Swapping side chains on a minibinder for an AsnC family regulator

The target is an AsnC family transcriptional regulator from Roseobacteraceae, possibly just one domain of it.

Target sequence: MTCVFVQIRCRPSTAYSVADAIALREIHSELYSTSGEYDLLLKLYIPAGADVGKYINDNLLDIDGIERTLTTLTFRAF

Starting minibinder, 89 residues: GPSVELVESIFADEPEGFALAFDDDFDPDDDREPEISLIYYNKDKGITLQLPVRLPKERFDAKRRALEALAGDPEALVAALRRVIEENQ

The site centers on the target strand from Glu67 to Arg76, flanked by Phe5 and Gln7 on one side and a helix bearing Val52 on the other. The binder pairs its first strand with that target strand, and its three helices add side-chain contacts.

All structures and binding outcomes here are computer predictions, not measurements. Each trial starts from the running best, and its swaps, always in the binder, are dropped unless the variant takes over that role.

Ser9, in the binder's first helix, has no steady target contact, and loop residue Glu14 grazes target Arg76. Would p.Ser9Leu + p.Glu14Ala make a poorer binder?

Prediction: Yes, a poorer one. The variant cannot be placed reliably on the target, so the contacts offer no explanation.

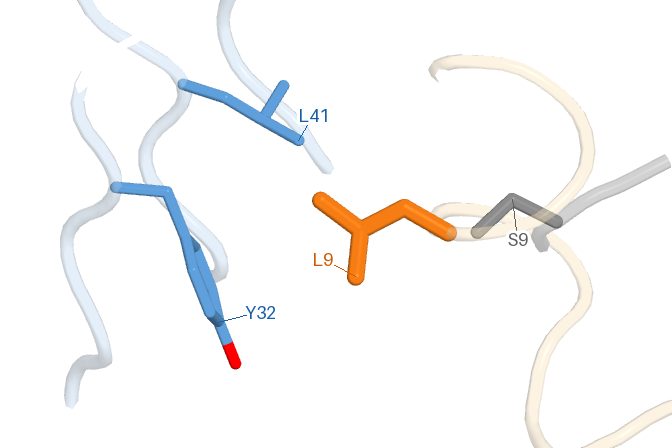
The p.Ser9Leu swap near target Tyr32 and Leu41, with the old side chain gray, the new one orange and target residues blue. In every panel, a dashed line is a polar contact in that particular model; the text goes by what most predictions agree on, which may be fewer bonds.

Ala21, on the binder's strand, rests against target Thr72. Should I prioritize p.Ala21Gln?

Prediction: No particular reason; binding is about unchanged. Glutamine hydrogen-bonds to target Thr72 and reaches Leu70, while binder Glu68 loses target Leu73. The gains and loss may cancel.

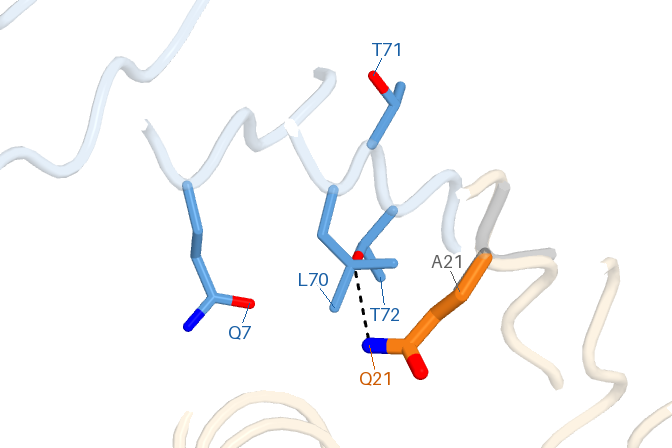
The p.Ala21Gln swap beside target Gln7, Leu70, Thr71 and Thr72.

Asp61, in the binder's second helix, makes no lasting target contact. What does p.Asp61Glu do to engagement?

Prediction: Probably little change. Glutamate keeps the charge and also stays clear of the target, which likely explains the indifference.

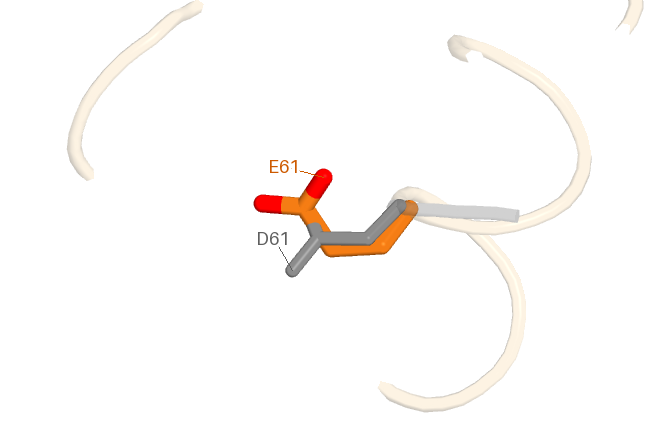
The p.Asp61Glu swap, with no target residue close enough to draw.

Binder strand residue Asp25 also lacks a steady partner. I need something at least as good as the running best; does p.Asp25Ala clear that bar?

Prediction: Yes, and surpasses it, becoming the running best. Alanine only brushes target Glu67 and Arg68, but binder Asp30 gains a salt bridge to Arg68 and binder Phe18 reaches target Ala77. Removing a negative charge near Glu67 may help the acidic binder loop settle.

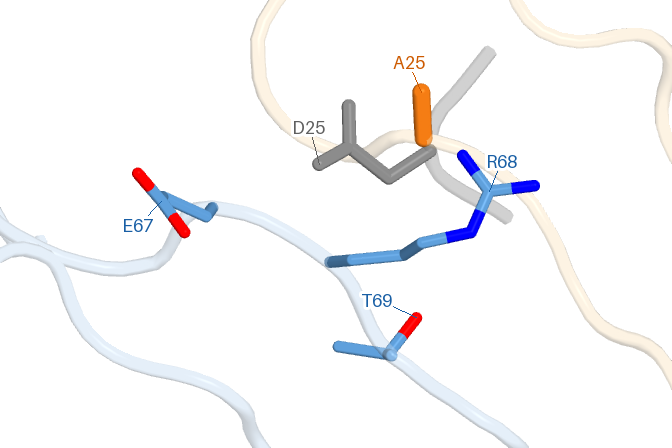
The p.Asp25Ala swap near target Glu67, Arg68 and Thr69.

Binder strand residue Asp23 salt-bridges target Arg68 and touches Leu70. Glu68, in the binder's second helix, hydrogen-bonds to target Val52's backbone, close to the like-charged Asp51. Is p.Asp23Val + p.Glu68Phe beneficial, detrimental or neutral?

Prediction: Detrimental. Valine still touches Arg68 and Leu70, and phenylalanine spreads over target Val52, Gly53, Ile56 and Leu73. That packing apparently cannot repay the lost polar links, including binder Arg64's bridge to Asp51.

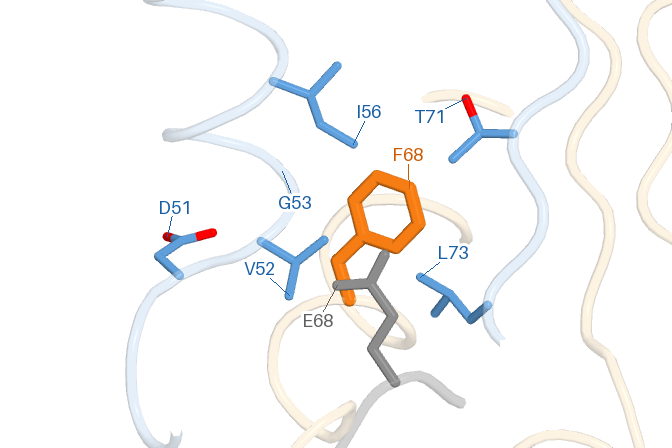
The p.Glu68Phe swap among target Asp51, Val52, Gly53, Ile56 and Leu73.

Phe11, in the binder's first helix, leans on target Thr74, and Pro74, in its third, on target Ala77. Would p.Phe11Asn + p.Pro74Met be an upgrade?

Prediction: No, a large downgrade, with no dependable bound arrangement. Losing either the aromatic ring or the rigid proline could disturb the binder's fold or its fit.

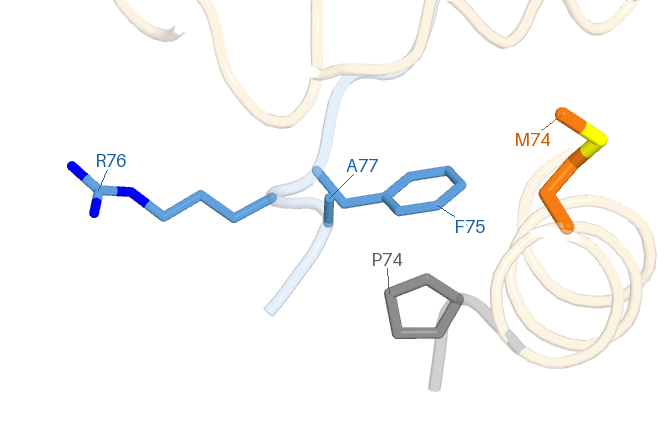
The p.Pro74Met swap, overlaid on the earlier design's pose, near target Phe75, Arg76 and Ala77.

Binder Phe11 contacts target Thr74, and binder loop residue Glu33 skims target Arg68. Would p.Phe11His + p.Glu33Met weaken binding?

Prediction: Yes, binding weakens. Histidine keeps Thr74 and adds target Phe78, while methionine finds no steady partner. Position 11 may prefer a nonpolar ring, though both of its replacements come with a second swap.

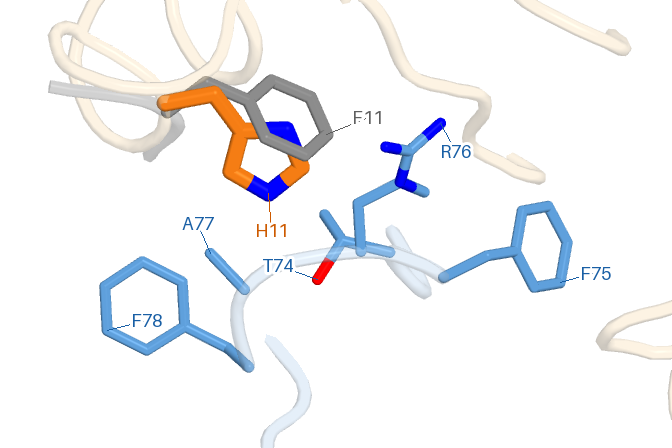
The p.Phe11His swap beside target Thr74 through Phe78.

Binder strand residue Asp24 pairs backbone to backbone with target Thr69. Does p.Asp24Gln deserve priority?

Prediction: Not particularly; binding holds about level. Glutamine keeps the backbone bond, which needs no specific side chain. Binder Leu6 trades target Gln7 for Phe5 and Thr72.

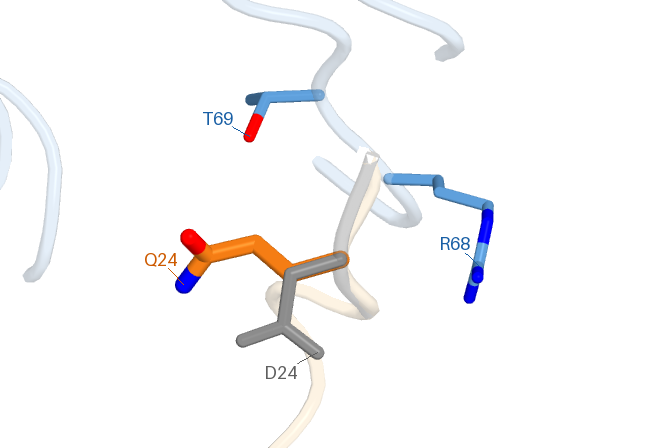
The p.Asp24Gln swap beside target Arg68 and Thr69.

In the running best, binder Glu14 salt-bridges target Arg76, and binder loop residue Asp27 makes a backbone hydrogen bond with target Glu67. How does p.Glu14Pro + p.Asp27Asn affect engagement?

Prediction: Probably much weaker engagement, and no trustworthy pose emerges. Proline cannot form the salt bridge and restricts the loop, but asparagine may share the blame.

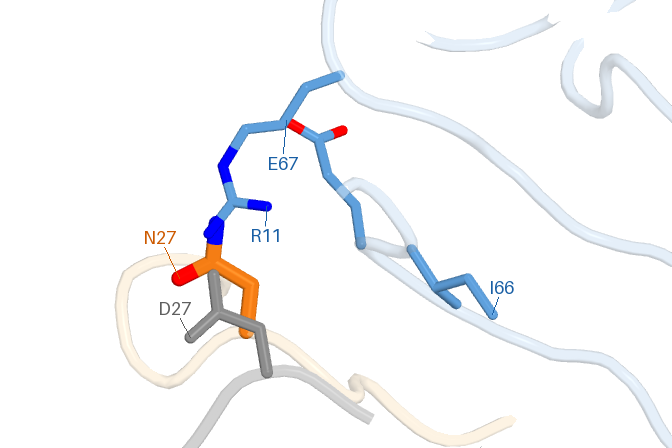
The p.Asp27Asn swap near target Arg11, Ile66 and Glu67.

Ile10, in the binder's first helix, touches target Phe5 and Thr74. Binder loop residue Phe26 nestles against target Leu60, Leu61, Ile66 and Thr69, its backbone bonded to Glu67. Does p.Ile10Ser + p.Phe26Gln at least match the running best?

Prediction: Yes, and far surpasses it, so both swaps carry forward. Serine retains Phe5. Glutamine gives up the leucines but keeps the other contacts and hydrogen-bonds to both the backbone and side chain of Thr69. Binder Ser3 also bonds to target Thr72, and binder Arg32 bridges to target Glu37. The amide plausibly secures this end of the strand pairing, though neither swap is isolated.

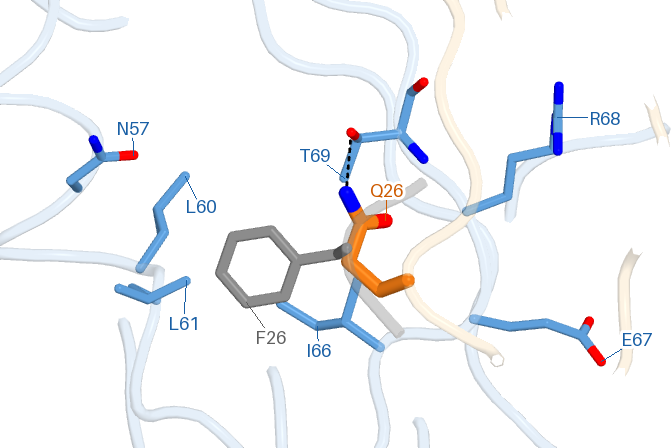
The p.Phe26Gln swap among target Leu60, Leu61, Ile66, Glu67 and Thr69.

Pro2, in the binder's first helix, lightly touches target Gln7 and Leu70, and binder strand residue Glu16 lies against target Ala77. Which label fits p.Pro2Ala + p.Glu16Arg: beneficial, detrimental or neutral?

Prediction: Strongly detrimental. Alanine only grazes Gln7, arginine only grazes target Arg76 and Ala77, and binder Gln26 loses its bond to target Thr69's backbone. A positive charge near Arg76 may be unwelcome.

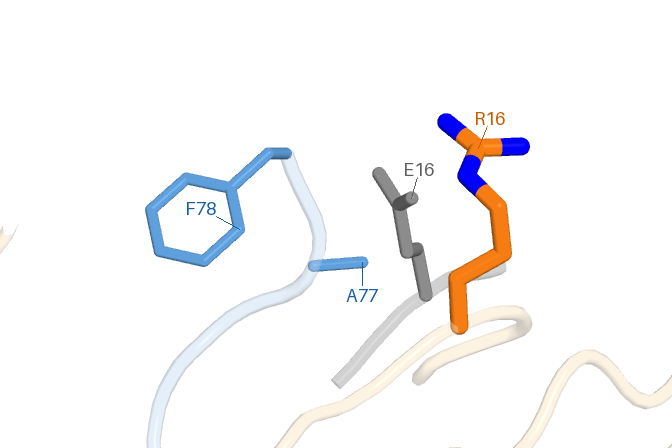
The p.Glu16Arg swap near target Ala77 and Phe78.

Binder Gln26 hydrogen-bonds to target Thr69. Binder loop residue Arg32 bridges to target Glu37, close to the positive Arg9 and Arg68. Is p.Gln26Phe + p.Arg32Glu an upgrade?

Prediction: No, a steep downgrade. Glutamate pairs with Arg68 and phenylalanine regains target Leu61, but the Glu37 bridge and Thr69 hydrogen bonds disappear. This fits a useful role for Gln26, without separating it from Arg32.

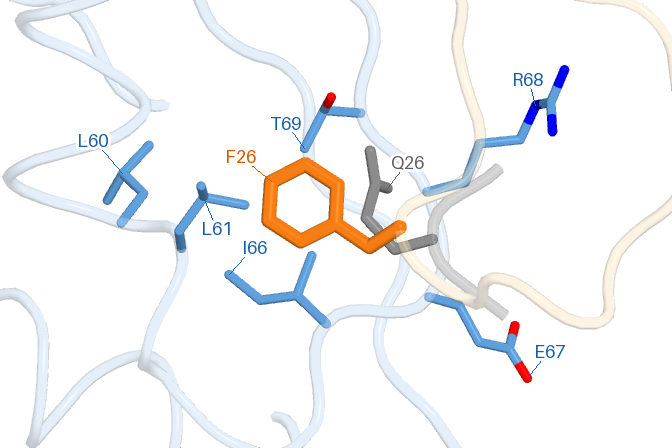
The p.Gln26Phe swap among target Leu60, Leu61, Ile66, Glu67 and Thr69.

Glu5, in the binder's first helix, has no steady hold on the target. Would p.Glu5Ser leave the binder poorer?

Prediction: Yes, much poorer. Serine has no partner either, so direct contacts do not explain it. Binder Ser10 loses target Phe5 and binder Phe11 loses target Thr74, perhaps because serine supports a helix less well.

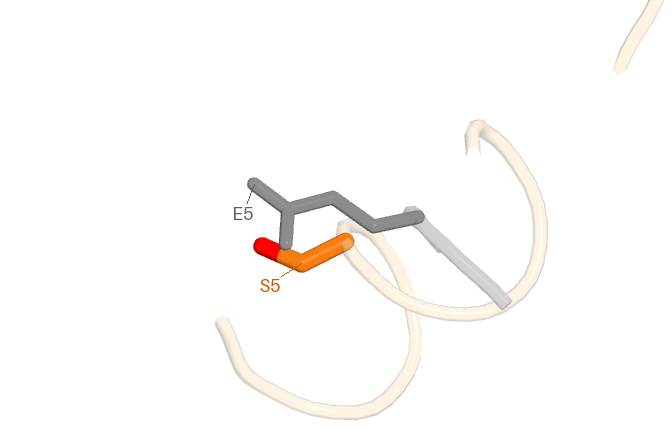
The p.Glu5Ser swap, with no target residue within drawing range.

Binder Asp24 still pairs with target Thr69 through its backbone. Should I prioritize p.Asp24Gln now that Ser10 and Gln26 are present?

Prediction: No, deprioritize it; binding falls sharply. The pairing survives, but binder Gln26 loses its bond to Thr69's backbone and binder Arg32 its bridge to target Glu37. Since this swap was neutral earlier, aspartate may specifically support the loop arrangement that arrives with those two residues.

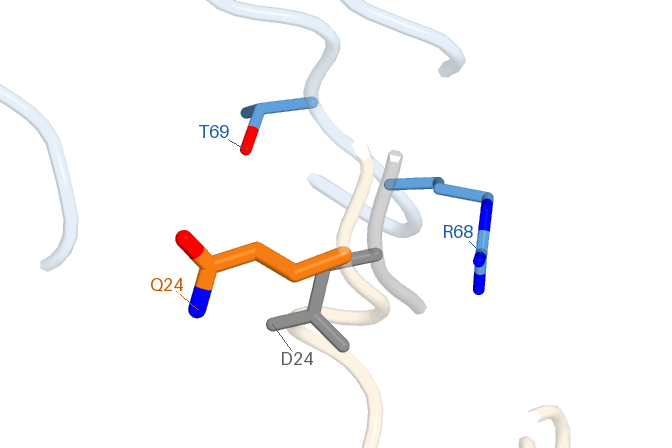
The p.Asp24Gln swap next to target Arg68 and Thr69.

In the binder's first helix, Ser3 hydrogen-bonds to target Thr72, and Val7 brushes Thr72 and Thr74. What follows for engagement from p.Ser3Trp + p.Val7Gln?

Prediction: Probably weaker engagement. Tryptophan covers both threonines without the hydrogen bond, glutamine makes no steady contact, and binder Leu6 loses target Gln7. The bulky ring may shift the helix.

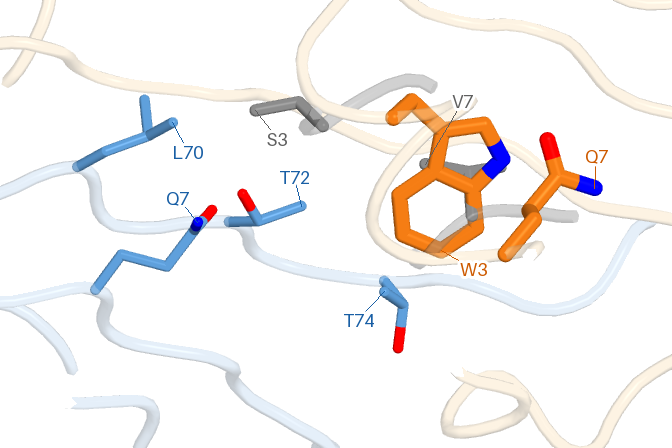
The p.Ser3Trp + p.Val7Gln swaps near target Gln7, Leu70, Thr72 and Thr74.

Binder Glu14 bridges to target Arg76, while binder Asp27 bonds to target Glu67's backbone despite their like charges. Does p.Glu14Ser + p.Asp27Gly measure up to the running best?

Prediction: No, it falls short. Both new residues keep only faint contact with those partners. Any relief from repulsion seems outweighed by the missing salt bridge and backbone bond.

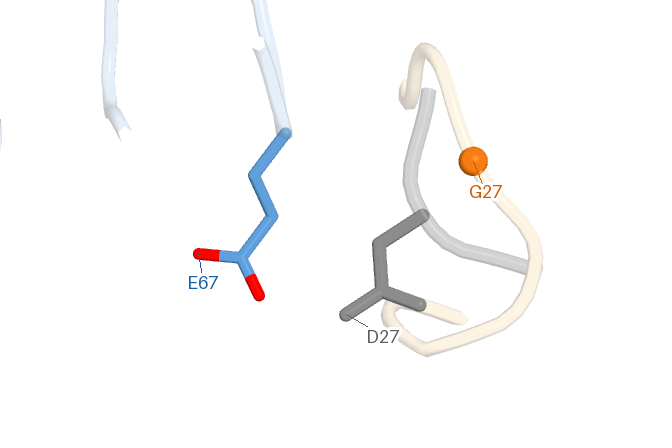
The p.Asp27Gly swap beside target Glu67.

Binder Asp23 pairs with target Arg68, and binder Arg32 with target Glu37. Would you call p.Asp23Ser + p.Arg32Ile beneficial, detrimental or neutral?

Prediction: Severely detrimental. The variant has no credible placement on the target. Removing the charges behind both salt bridges is a plausible cause.

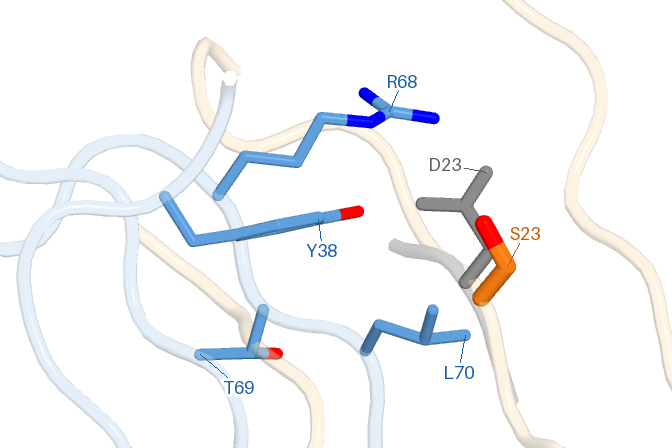
The p.Asp23Ser swap, overlaid on the earlier design's pose, near target Tyr38, Arg68, Thr69 and Leu70.

Binder Glu16 touches target Ala77, and Val78, in the binder's third helix, sits against target Phe75 and Phe78. Would swapping in p.Glu16Asp + p.Val78Gln be an upgrade?

Prediction: No, a major downgrade. Aspartate shifts to Phe78, glutamine holds neither ring, and the binder's first helix loses contacts. A polar amide probably suits this aromatic patch poorly, though the shorter acid could also matter.

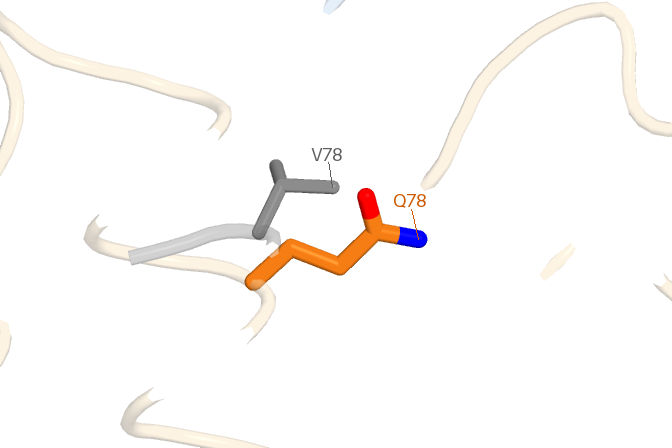
The p.Val78Gln swap, with the old binder overlaid on the new pose and no target residue close enough to draw.

Binder Glu14 forms its salt bridge with target Arg76. Would p.Glu14Val alone make a poorer binder?

Prediction: Yes, a poorer one. Valine touches Arg76 but cannot pair with its charge, and binder Pro74 and Glu75 lose target Phe78. This single swap suggests the acid matters, in line with the paired swaps at this position.

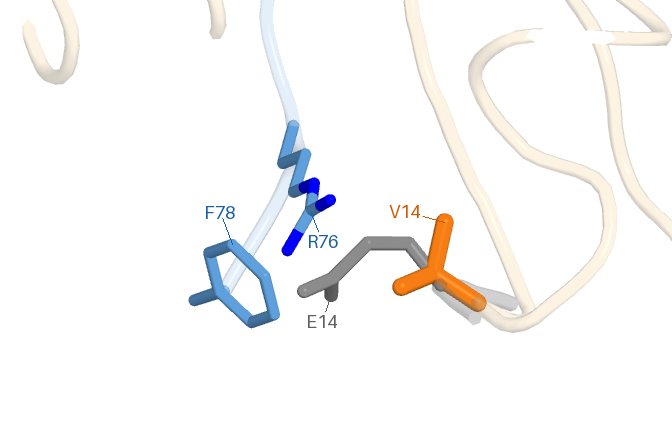
The p.Glu14Val swap near target Arg76 and Phe78.

The overall best carries p.Ile10Ser + p.Asp25Ala + p.Phe26Gln. It is predicted to bind far better than the start, with a confidently modelled interface.

Final sequence: GPSVELVESSFADEPEGFALAFDDAQDPDDDREPEISLIYYNKDKGITLQLPVRLPKERFDAKRRALEALAGDPEALVAALRRVIEENQ

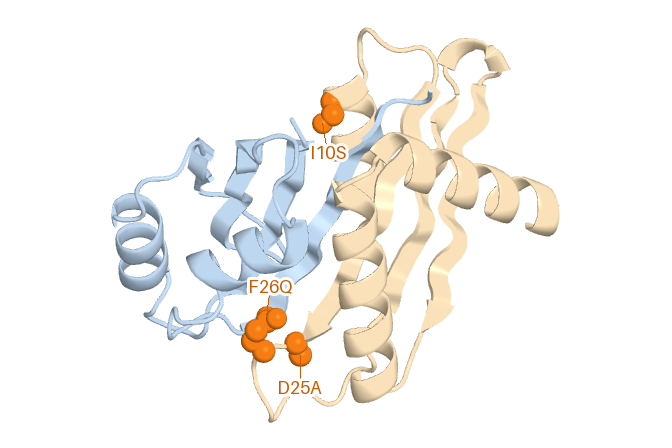
The final complex, with the target pale blue, the binder pale orange and side chains that differ from the start as orange spheres.

The predictions favor a binder strand whose Phe18, Leu20, Phe22 and Asp24 pair with the backbone of target Phe75, Leu73, Thr71 and Thr69. Nonpolar binder side chains at 11, 18, 20, 77 and 78 surround target Phe75, and Leu6 covers target Phe5. At the strand's other end, they favor alanine at binder position 25 and a hydrogen-bonding glutamine at 26, the latter together with a small serine at 10.

They also favor matched charges: binder Glu14 against target Arg76, Asp23 and Asp30 against target Arg68, and Arg32 against target Glu37. Evidence for Asp23, Arg32, Phe11 and Val78 comes from paired swaps, so it is less direct. The predictions argue against trading polar links for hydrophobic bulk, putting polar residues on the aromatic patch, or treating binder Glu5 and Asp24 as free to change because their side chains show no steady target partner.